# A nanobody against a DUF4404 protein

The target was a DUF4404 domain-containing protein from a Chthoniobacterales bacterium.

Target sequence: MRSIRRTEARSPTTMIEDRIEVIESTLVQAQNIPGDRKAELLKLVAELRSEVRKLAETHRDEASSIASFAEVSAHEVSRSQKNTQLAETALHGLHLSVQGLEESHPVIVGIVNRFATALSNMGL

Starting nanobody, numbered sequentially along the chain: EVQLQASGGGLVQAGGSLRLSCAASRSISSFLLVGWYRQAPGKQRELVASILPNGNTDYPDSVKGRFAISRDNAENTVYLQMNSLKPEDTAVYYCNTFERSGDDFWGQGTQVTVSS

The predicted pose of the binder on its target:
Amino acid sequence: MRSIRRTEARSPTTMIEDRIEVIESTLVQAQNIPGDRKAELLKLVAELRSEVRKLAETHRDEASSIASFAEVSAHEVSRSQKNTQLAETALHGLHLSVQGLEESHPVIVGIVNRFATALSNMGL
Amino acid sequence: EVQLQASGGGLVQAGGSLRLSCAASRSISSFLLVGWYRQAPGKQRELVASILPNGNTDYPDSVKGRFAISRDNAENTVYLQMNSLKPEDTAVYYCNTFERSGDDFWGQGTQVTVSS
């Protein structure tokens, strides 16, 4: 009877939330980020969580792409042995993930751009 | 909503120690970040200590080795132990907690004055 407890972990909204939690945990555990930059990034993650959740109610594919590229961007920027090309590619994907939302969803576009900038400022 | 009460400031001679306390009006066990900031006249507010949910702490180089942040979840209180104080540490000190929900709370400042 292995399938009884699988419902919530498989919903698209639950997967988006799981990705945001991975971003938060990645930044909390990163040892190469000064505390003031870490505080800034964690505040942006909280804003991102709120706005991605709202976007997912009407634009689930876009919300999922934003969460996915944000997760990869945080990973590649915070790893100890950086791959600059992967980090730059991930940040580019994050910028593309909000393309087309500028007029209809300016708040999430702003948060994603600030998050990408804050990640880039950690020495890409 | 969280109310934060900072205390423990005062006048101390260089080389001395102070311990600041920040009492929260309710449990802070769910906080994402707790920090101590300071602001000297004419300066920007700067982070001088932080503690994260995993227990990791961080300090800028200017205070590393001299300051220690800690928390007591049973008393809903965060502490800043300040040792080997210098005149450059003179400032108003503020505690801050940031919840995972995005809510940002600040205590009232407590003045620390270090005389030479």
């Amino acid at each position: 009877m292995r399938s009884i407890r699988r419902t919530e972990a498989r919903s698209p909204t639950t997967m988006i939330e799981d990705r945001i939690e991975v971003i938060e945990s990645t930044l909390v555990q990163a040892q190469n980020i000064p505390g003031d930059r870490k505080a800034e990034l964690l505040k942006l993650v909280a804003e991102l969580r709120s706005e991605v959740r709202k976007l997912a109610e009407t634009h689930r594919d876009e919300a999922s792409s934003i969460a996915s590229f944000a997760e990869v961007s945080a990973h590649e920027v915070s790893r100890s042995q950086k791959n600059t090309q992967l980090a730059e590619t991930a940040l580019h994907g994050l910028h593309l993930s909000v393309q087309g939302l500028e007029e209809s969803h300016p708040v999430i576009v702003g948060i994603v751009n600030r998050f990408a900038t804050a990640l880039s400022n950690m020495g890409l | 909503e969280v109310q934060l009460q900072a205390s423990g400031g005062g006048l101390v001679q260089a080389g001395g120690s102070l311990r600041l306390s920040c009492a929260a009006s309710r449990s802070i066990s769910s906080f994402l970040l707790v920090g101590w900031y300071r602001q000297a006249p004419g300066k920007q507010r700067e982070l001088v200590a932080s503690i994260l949910p995993n227990g990791n702490t961080d300090y800028p180089d200017s205070v590393k080795g001299r300051f220690a942040i800690s928390r007591d979840n049973a008393e809903n209180t965060v502490y800043l132990q300040m040792n080997s104080l210098k005149p450059e540490d003179t400032a108003v000190y503020y505690c801050n907690t940031f919840e995972r929900s995005g809510d940002d709370f600040w205590g009232q400042g407590t003045q620390v004055t270090v005389s030479s």

All structures and binding outcomes here were estimated by computation, and none was measured.

## CDR2 and the target's Val28

With asparagine in place of the binder's Leu52, predicted binding fell. Leucine had rested against the target's Val28 and Lys38, and the mutant could not be placed reliably. A polar amide is probably a poor partner for valine and the hydrocarbon stem of lysine.

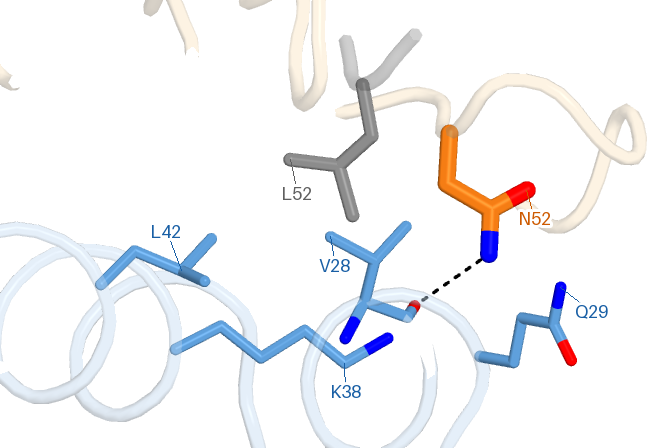
Asparagine in place of Leu52 near the target's Val28 and Lys38, with the old side chain gray, the new one orange and target residues blue. The close-ups each come from a single predicted structure, whose polar contacts are dashed; the text counts only contacts that most of the models share.

Scoring histidine in place of Leu52, together with serine in place of Asp58, suggested poorer binding. Asp58 had hydrogen-bonded to the backbone of the target's Gly35. No dependable complex emerged, and either the loss of leucine's greasy surface or serine's shorter reach could have been responsible.

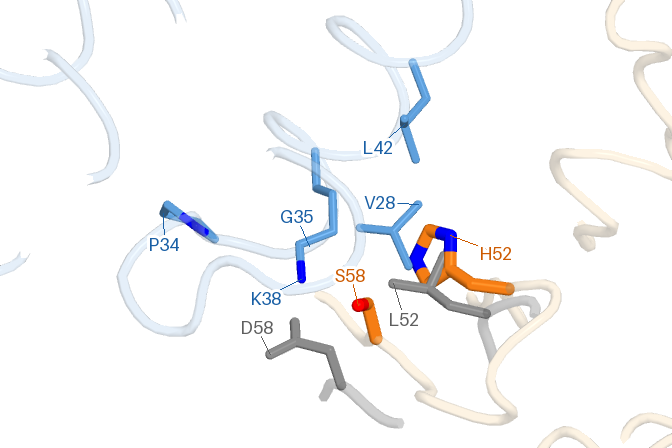
Histidine in place of Leu52 and serine in place of Asp58, with the target's Val28, Gly35 and Lys38.

## CDR3 along the target's helix

When glutamate was put in place of Asp104, predicted binding went up. Both acids lay against the target's Lys43 and formed a salt bridge with it, so the contacts did not explain the gain, though the extra carbon may have eased the geometry. This mutant became the working design.

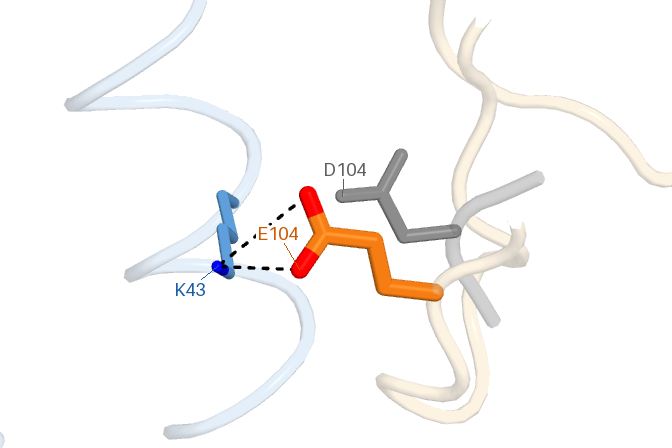
Glutamate in place of Asp104, beside the target's Lys43.

Within the binder, lysine in place of Asn56 plus tyrosine in place of Phe98 sharply decreased predicted affinity. Asn56 had only grazed the target's Val28, whereas Phe98 had covered its Leu42, Lys43 and Ala46. The mutant's position was uncertain. A hydroxyl on that largely nonpolar patch may have been costly, but so might the new charge.

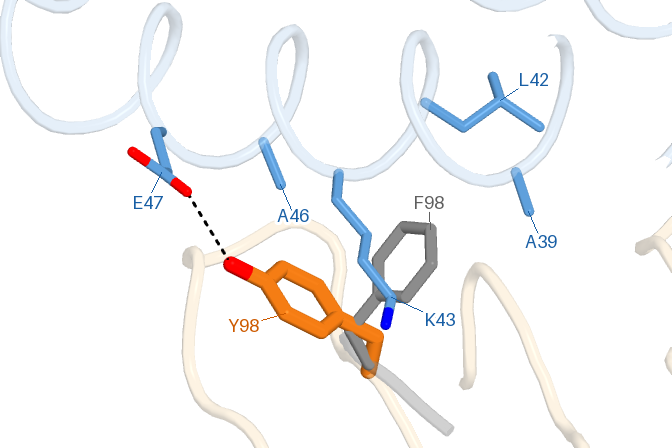
Tyrosine in place of Phe98, with the target's Leu42, Lys43 and Ala46.

With arginine in place of Gly102, predicted binding fell steeply. Glycine had sat at the fringe of the target's Ala46 and Glu47, and the mutant found no convincing fit. The loop may have depended on glycine's small size or flexibility.

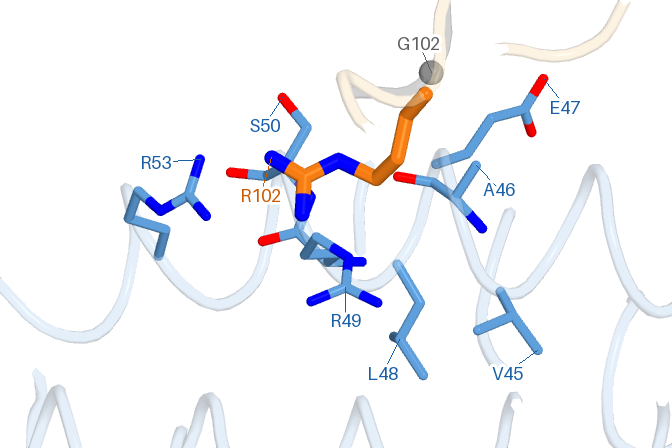
Arginine in place of Gly102, laid onto the earlier design's pose near the target's Ala46, Glu47 and Ser50.

Scoring threonine in place of Arg100 suggested much poorer binding, with no reliable arrangement of the two proteins. Arginine had formed salt bridges with the target's Glu21 and Glu24, while its backbone hydrogen-bonded to the target's Arg49. Short, neutral threonine could not supply those bridges, which apparently outweighed any repulsion between the arginines.

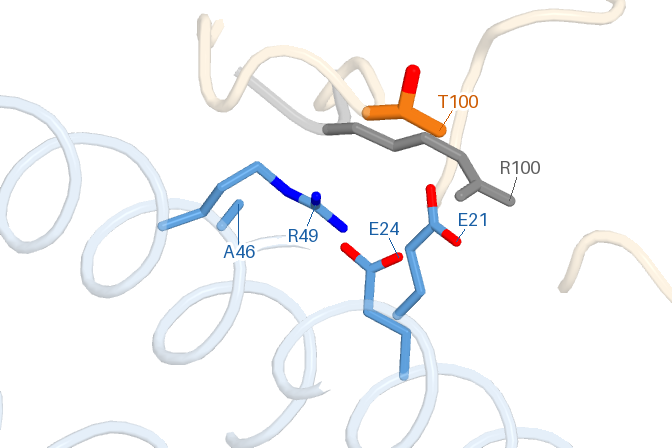
Threonine in place of Arg100, with the target's Glu21, Glu24 and Arg49.

## Position 54 in CDR2

When tryptophan was put in place of Asn54, predicted binding went far down. Asparagine had leaned on the target's Val28. A large ring might seem a good match for valine, but the mutant had no trustworthy binding mode.

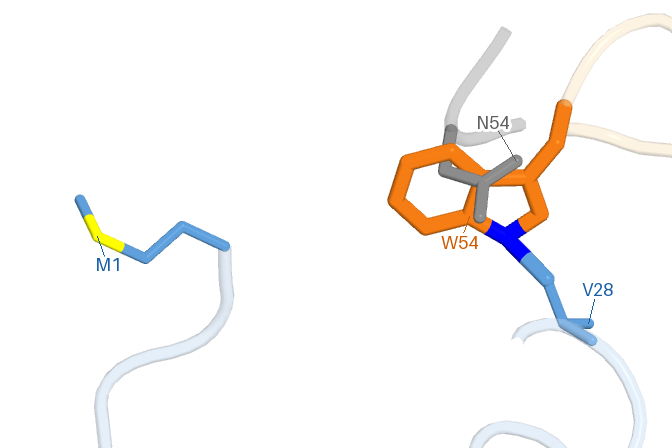
Tryptophan in place of Asn54, with the target's Met1 and Val28.

Leucine in place of Asn54 greatly decreased predicted affinity too, again leaving the complex uncertain. Leucine is close to asparagine in size, so bulk alone was an unlikely explanation. Asparagine's polarity or backbone preferences may have supported the CDR2 turn beside the target's Val28.

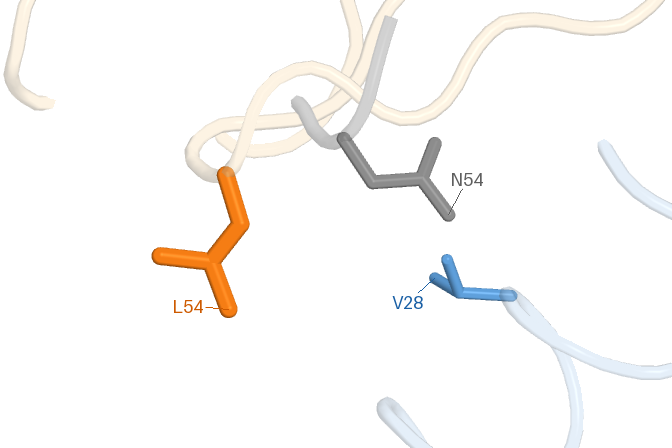
Leucine in place of Asn54, next to the target's Val28.

## The tip of CDR3

With glutamate in place of Gly102, predicted binding dropped sharply, and no clear placement emerged. An acid here could repel the target's nearby Glu47. Since arginine had also fared badly, however, losing glycine seemed the likelier common cause.

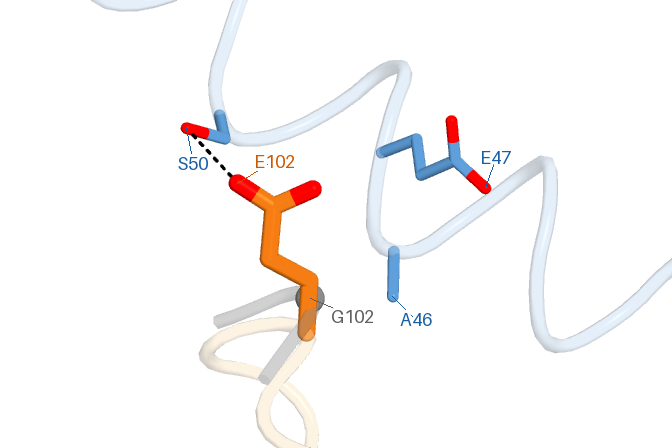
Glutamate in place of Gly102, with the target's Ala46, Glu47 and Ser50.

Scoring proline in place of Arg100, along with glycine in place of Ser101, suggested far poorer binding. Serine had only brushed the target's Ala46 and Ser50, while arginine had paired with its Glu21 and Glu24. The mutant could not be positioned with confidence, plausibly because the charge was gone, though both mutations could also have reshaped the loop.

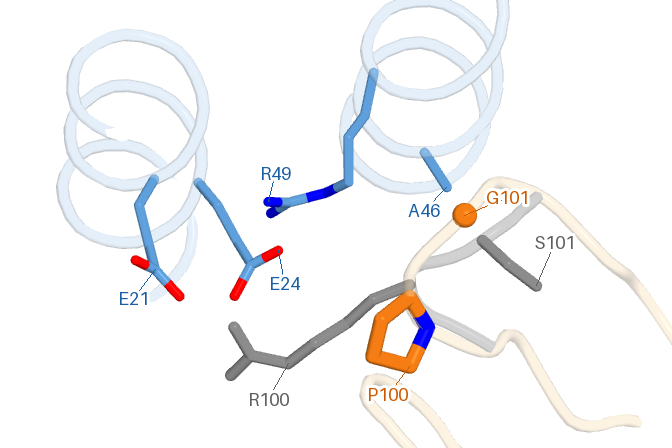
Proline in place of Arg100 and glycine in place of Ser101, laid onto the earlier design's pose by the target's Glu21, Glu24, Ala46 and Arg49.

When serine was put in place of Arg100, predicted binding went down heavily, without a credible complex. Like threonine, serine offered a hydroxyl but neither the length nor the charge to bridge to the target's Glu21 and Glu24.

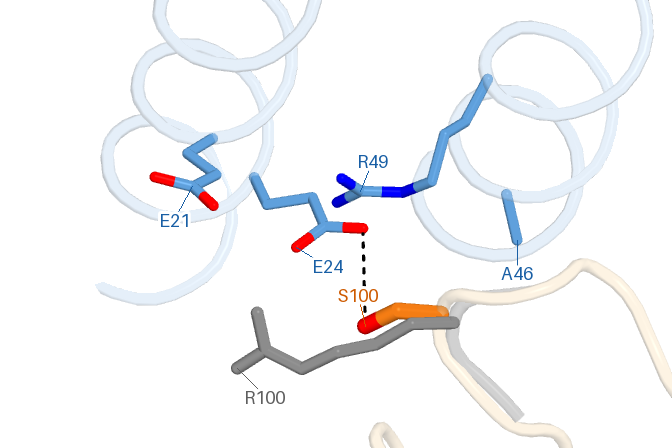
Serine in place of Arg100, with the target's Glu21, Glu24 and Arg49.

## CDR1 and the target's Leu42

Within the binder, isoleucine in place of Leu32 together with phenylalanine in place of Leu33 greatly increased predicted affinity. Isoleucine kept leucine's contacts with the target's Glu24 and Leu42 and added Val28. Phenylalanine stayed on the target's Ala39, whose tiny side chain leaves room for a ring.

Elsewhere, the binder's Asp58 reached the target's Pro34, and its Phe98 traded Ala46 for Ala39. A snugger hydrophobic fit was the likely benefit, although neither mutation was tested alone. Both entered the working design.

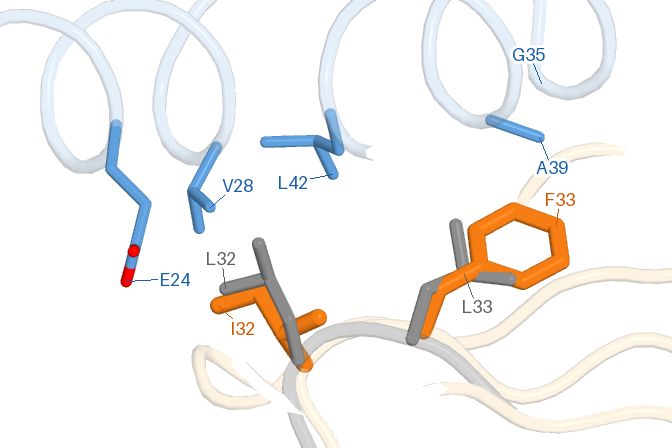
Isoleucine in place of Leu32 and phenylalanine in place of Leu33, against the target's Glu24, Val28, Ala39 and Leu42.

## CDR3 around the target's Lys43 and Ala46

With tyrosine in place of Phe98 and alanine in place of Arg100, predicted binding fell drastically, and the fit became unreliable. Phenylalanine had lain across the target's Ala39, Leu42 and Lys43. Losing arginine's salt bridges to the target's Glu21 and Glu24 could have been enough, so tyrosine's own effect remained unknown.

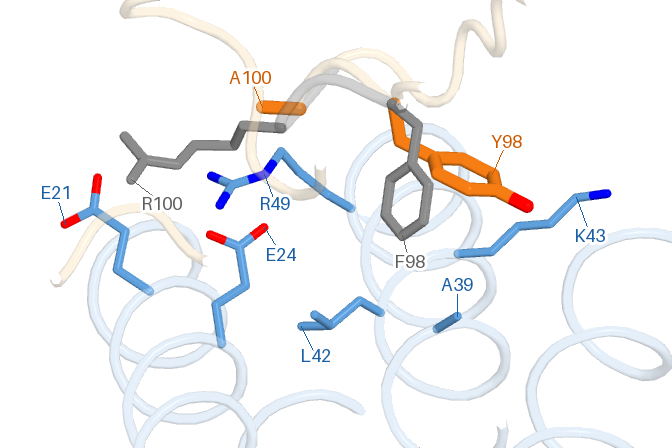
Tyrosine in place of Phe98 and alanine in place of Arg100, with the target's Glu21, Glu24, Ala39, Leu42 and Lys43.

Scoring arginine in place of Gly102, now in the updated working design, suggested poorer binding. Where glycine had skimmed the target's Ala46, arginine lay along Ala46, Glu47 and Ser50, hydrogen-bonded to Ser50 and made a salt bridge with Glu51. These additions did not explain the decline. Perhaps they failed to repay the cost of giving up glycine in the loop.

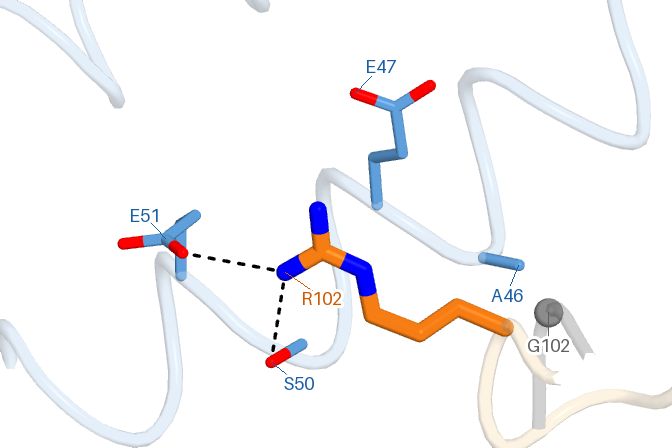
Arginine in place of Gly102, with the target's Ala46, Glu47, Ser50 and Glu51.

When asparagine was put in place of Phe98, predicted binding went down a long way. The small amide still met the target's Lys43 but lost Ala39 and Leu42. The binder's Phe33 and Tyr37 picked up Lys43 and its Leu52 reached Leu42, while its Leu47 and Asp58 lost touch with the target's Gly35 and Pro34, respectively. The interface seemed to shift around a poorly filled hydrophobic center.

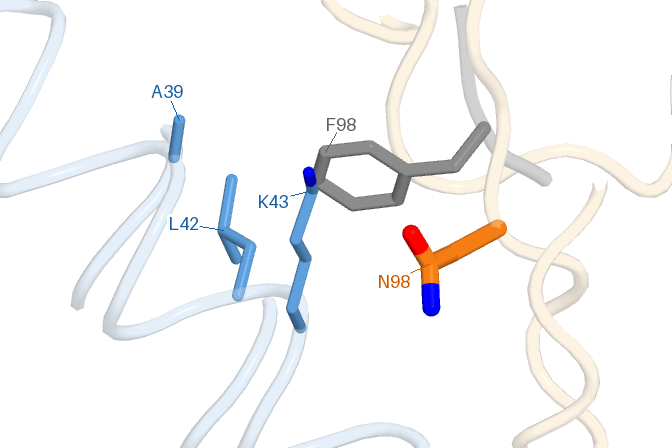
Asparagine in place of Phe98, with the target's Ala39, Leu42 and Lys43.

Phenylalanine in place of Leu52, combined with tryptophan in place of Phe98, strongly decreased predicted affinity. Phe52 kept the target's Lys38 but left Val28 for Gly35, Ala39 and Leu42. Trp98 kept the target's Lys43 but exchanged Ala39 and Leu42 for Glu47. The binder's Pro53 now met Val28, and its Asp58 lost Pro34. The larger rings may have crowded the center, though neither could be blamed individually.

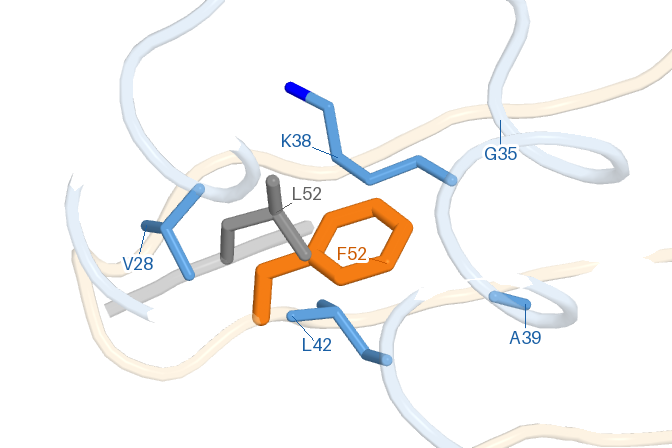
Phenylalanine in place of Leu52, with the target's Val28, Gly35, Lys38, Ala39 and Leu42.

With methionine in place of Phe98, predicted binding rose. Methionine covered the same target residues, Ala39, Leu42 and Lys43, and its flexible, nonpolar chain may have followed their surface better than a rigid ring. Lys43 gave up its salt bridge to the binder's Glu104 and gained a hydrogen bond to the backbone of the binder's Gly102. The mutation joined the working design.

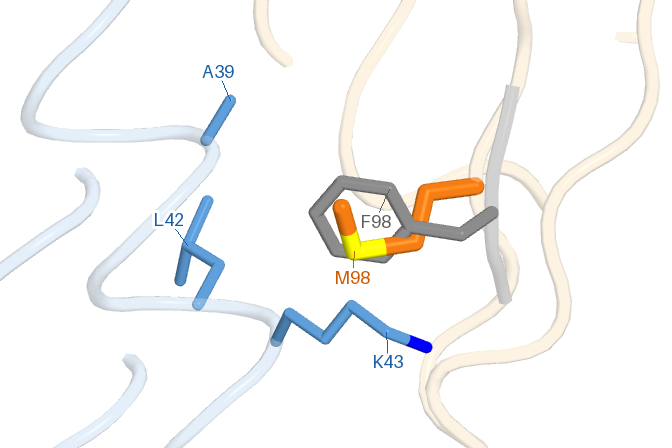
Methionine in place of Phe98, against the target's Ala39, Leu42 and Lys43.

Scoring threonine in place of Ser101 suggested essentially unchanged binding. Both small, polar side chains made only glancing contact with the target's Ala46, so the extra methyl apparently added little. The working design kept serine.

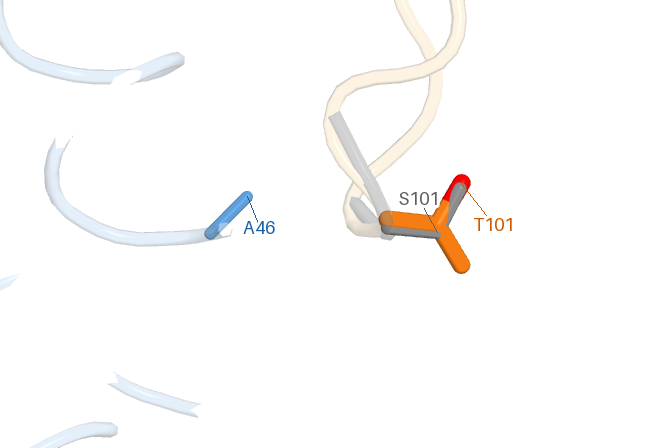
Threonine in place of Ser101, near the target's Ala46.

When leucine was put in place of Ser101, predicted binding went down markedly. Leucine came just within reach of the target's Ala46, Arg49 and Arg53, a mostly charged setting for a greasy group. The binder's Glu104 settled against the target's Lys43, but its Met98 lost Ala39, hinting that the loop had been disturbed.

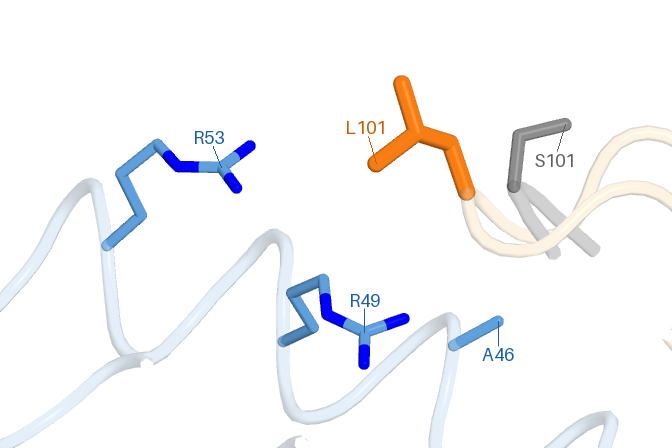
Leucine in place of Ser101, with the target's Ala46, Arg49 and Arg53.

## What the target wants

The best design overall carried Ile32, Phe33, Met98 and Glu104. It had a confidently modelled interface and was predicted to bind far better than the starting nanobody.

Final sequence: EVQLQASGGGLVQAGGSLRLSCAASRSISSFIFVGWYRQAPGKQRELVASILPNGNTDYPDSVKGRFAISRDNAENTVYLQMNSLKPEDTAVYYCNTMERSGDEFWGQGTQVTVSS

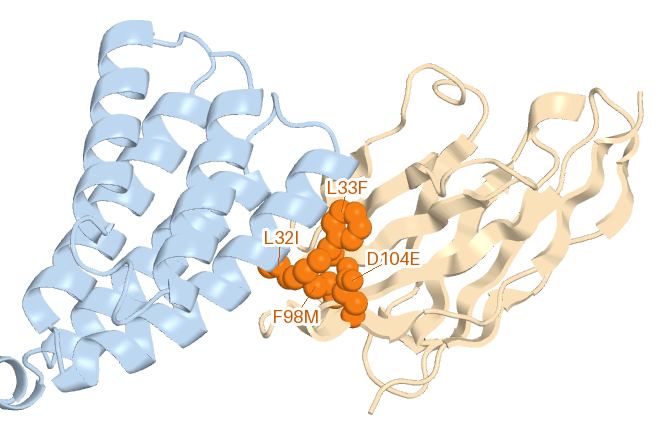
The final complex, with the target pale blue, the binder pale orange and side chains that differ from the start as orange spheres.

The predictions favored a closely fitted hydrophobic center over the target's Val28, Ala39 and Leu42. On the binder, that meant isoleucine at 32 paired with phenylalanine at 33, leucine at 52 and flexible methionine at 98. Asparagine at 52 or 98 was disfavored, as was enlarging both positions together.

At one end of this patch, the predictions favored the binder's Arg100, whose long, positive side chain reached the target's Glu21 and Glu24. At the other, the binder's Leu47 and Asp58 met the target around Gly35, although neither was varied alone. Glutamate was preferred to aspartate at binder position 104, even though its salt bridge was absent from the final model.

In the binder's loops, the predictions favored keeping Asn54, Gly102 and a small polar residue at 101. They argued against removing Arg100, placing large hydrophobic groups at 54 or 101, or adding a long charged side chain at 102, even one that made new contacts.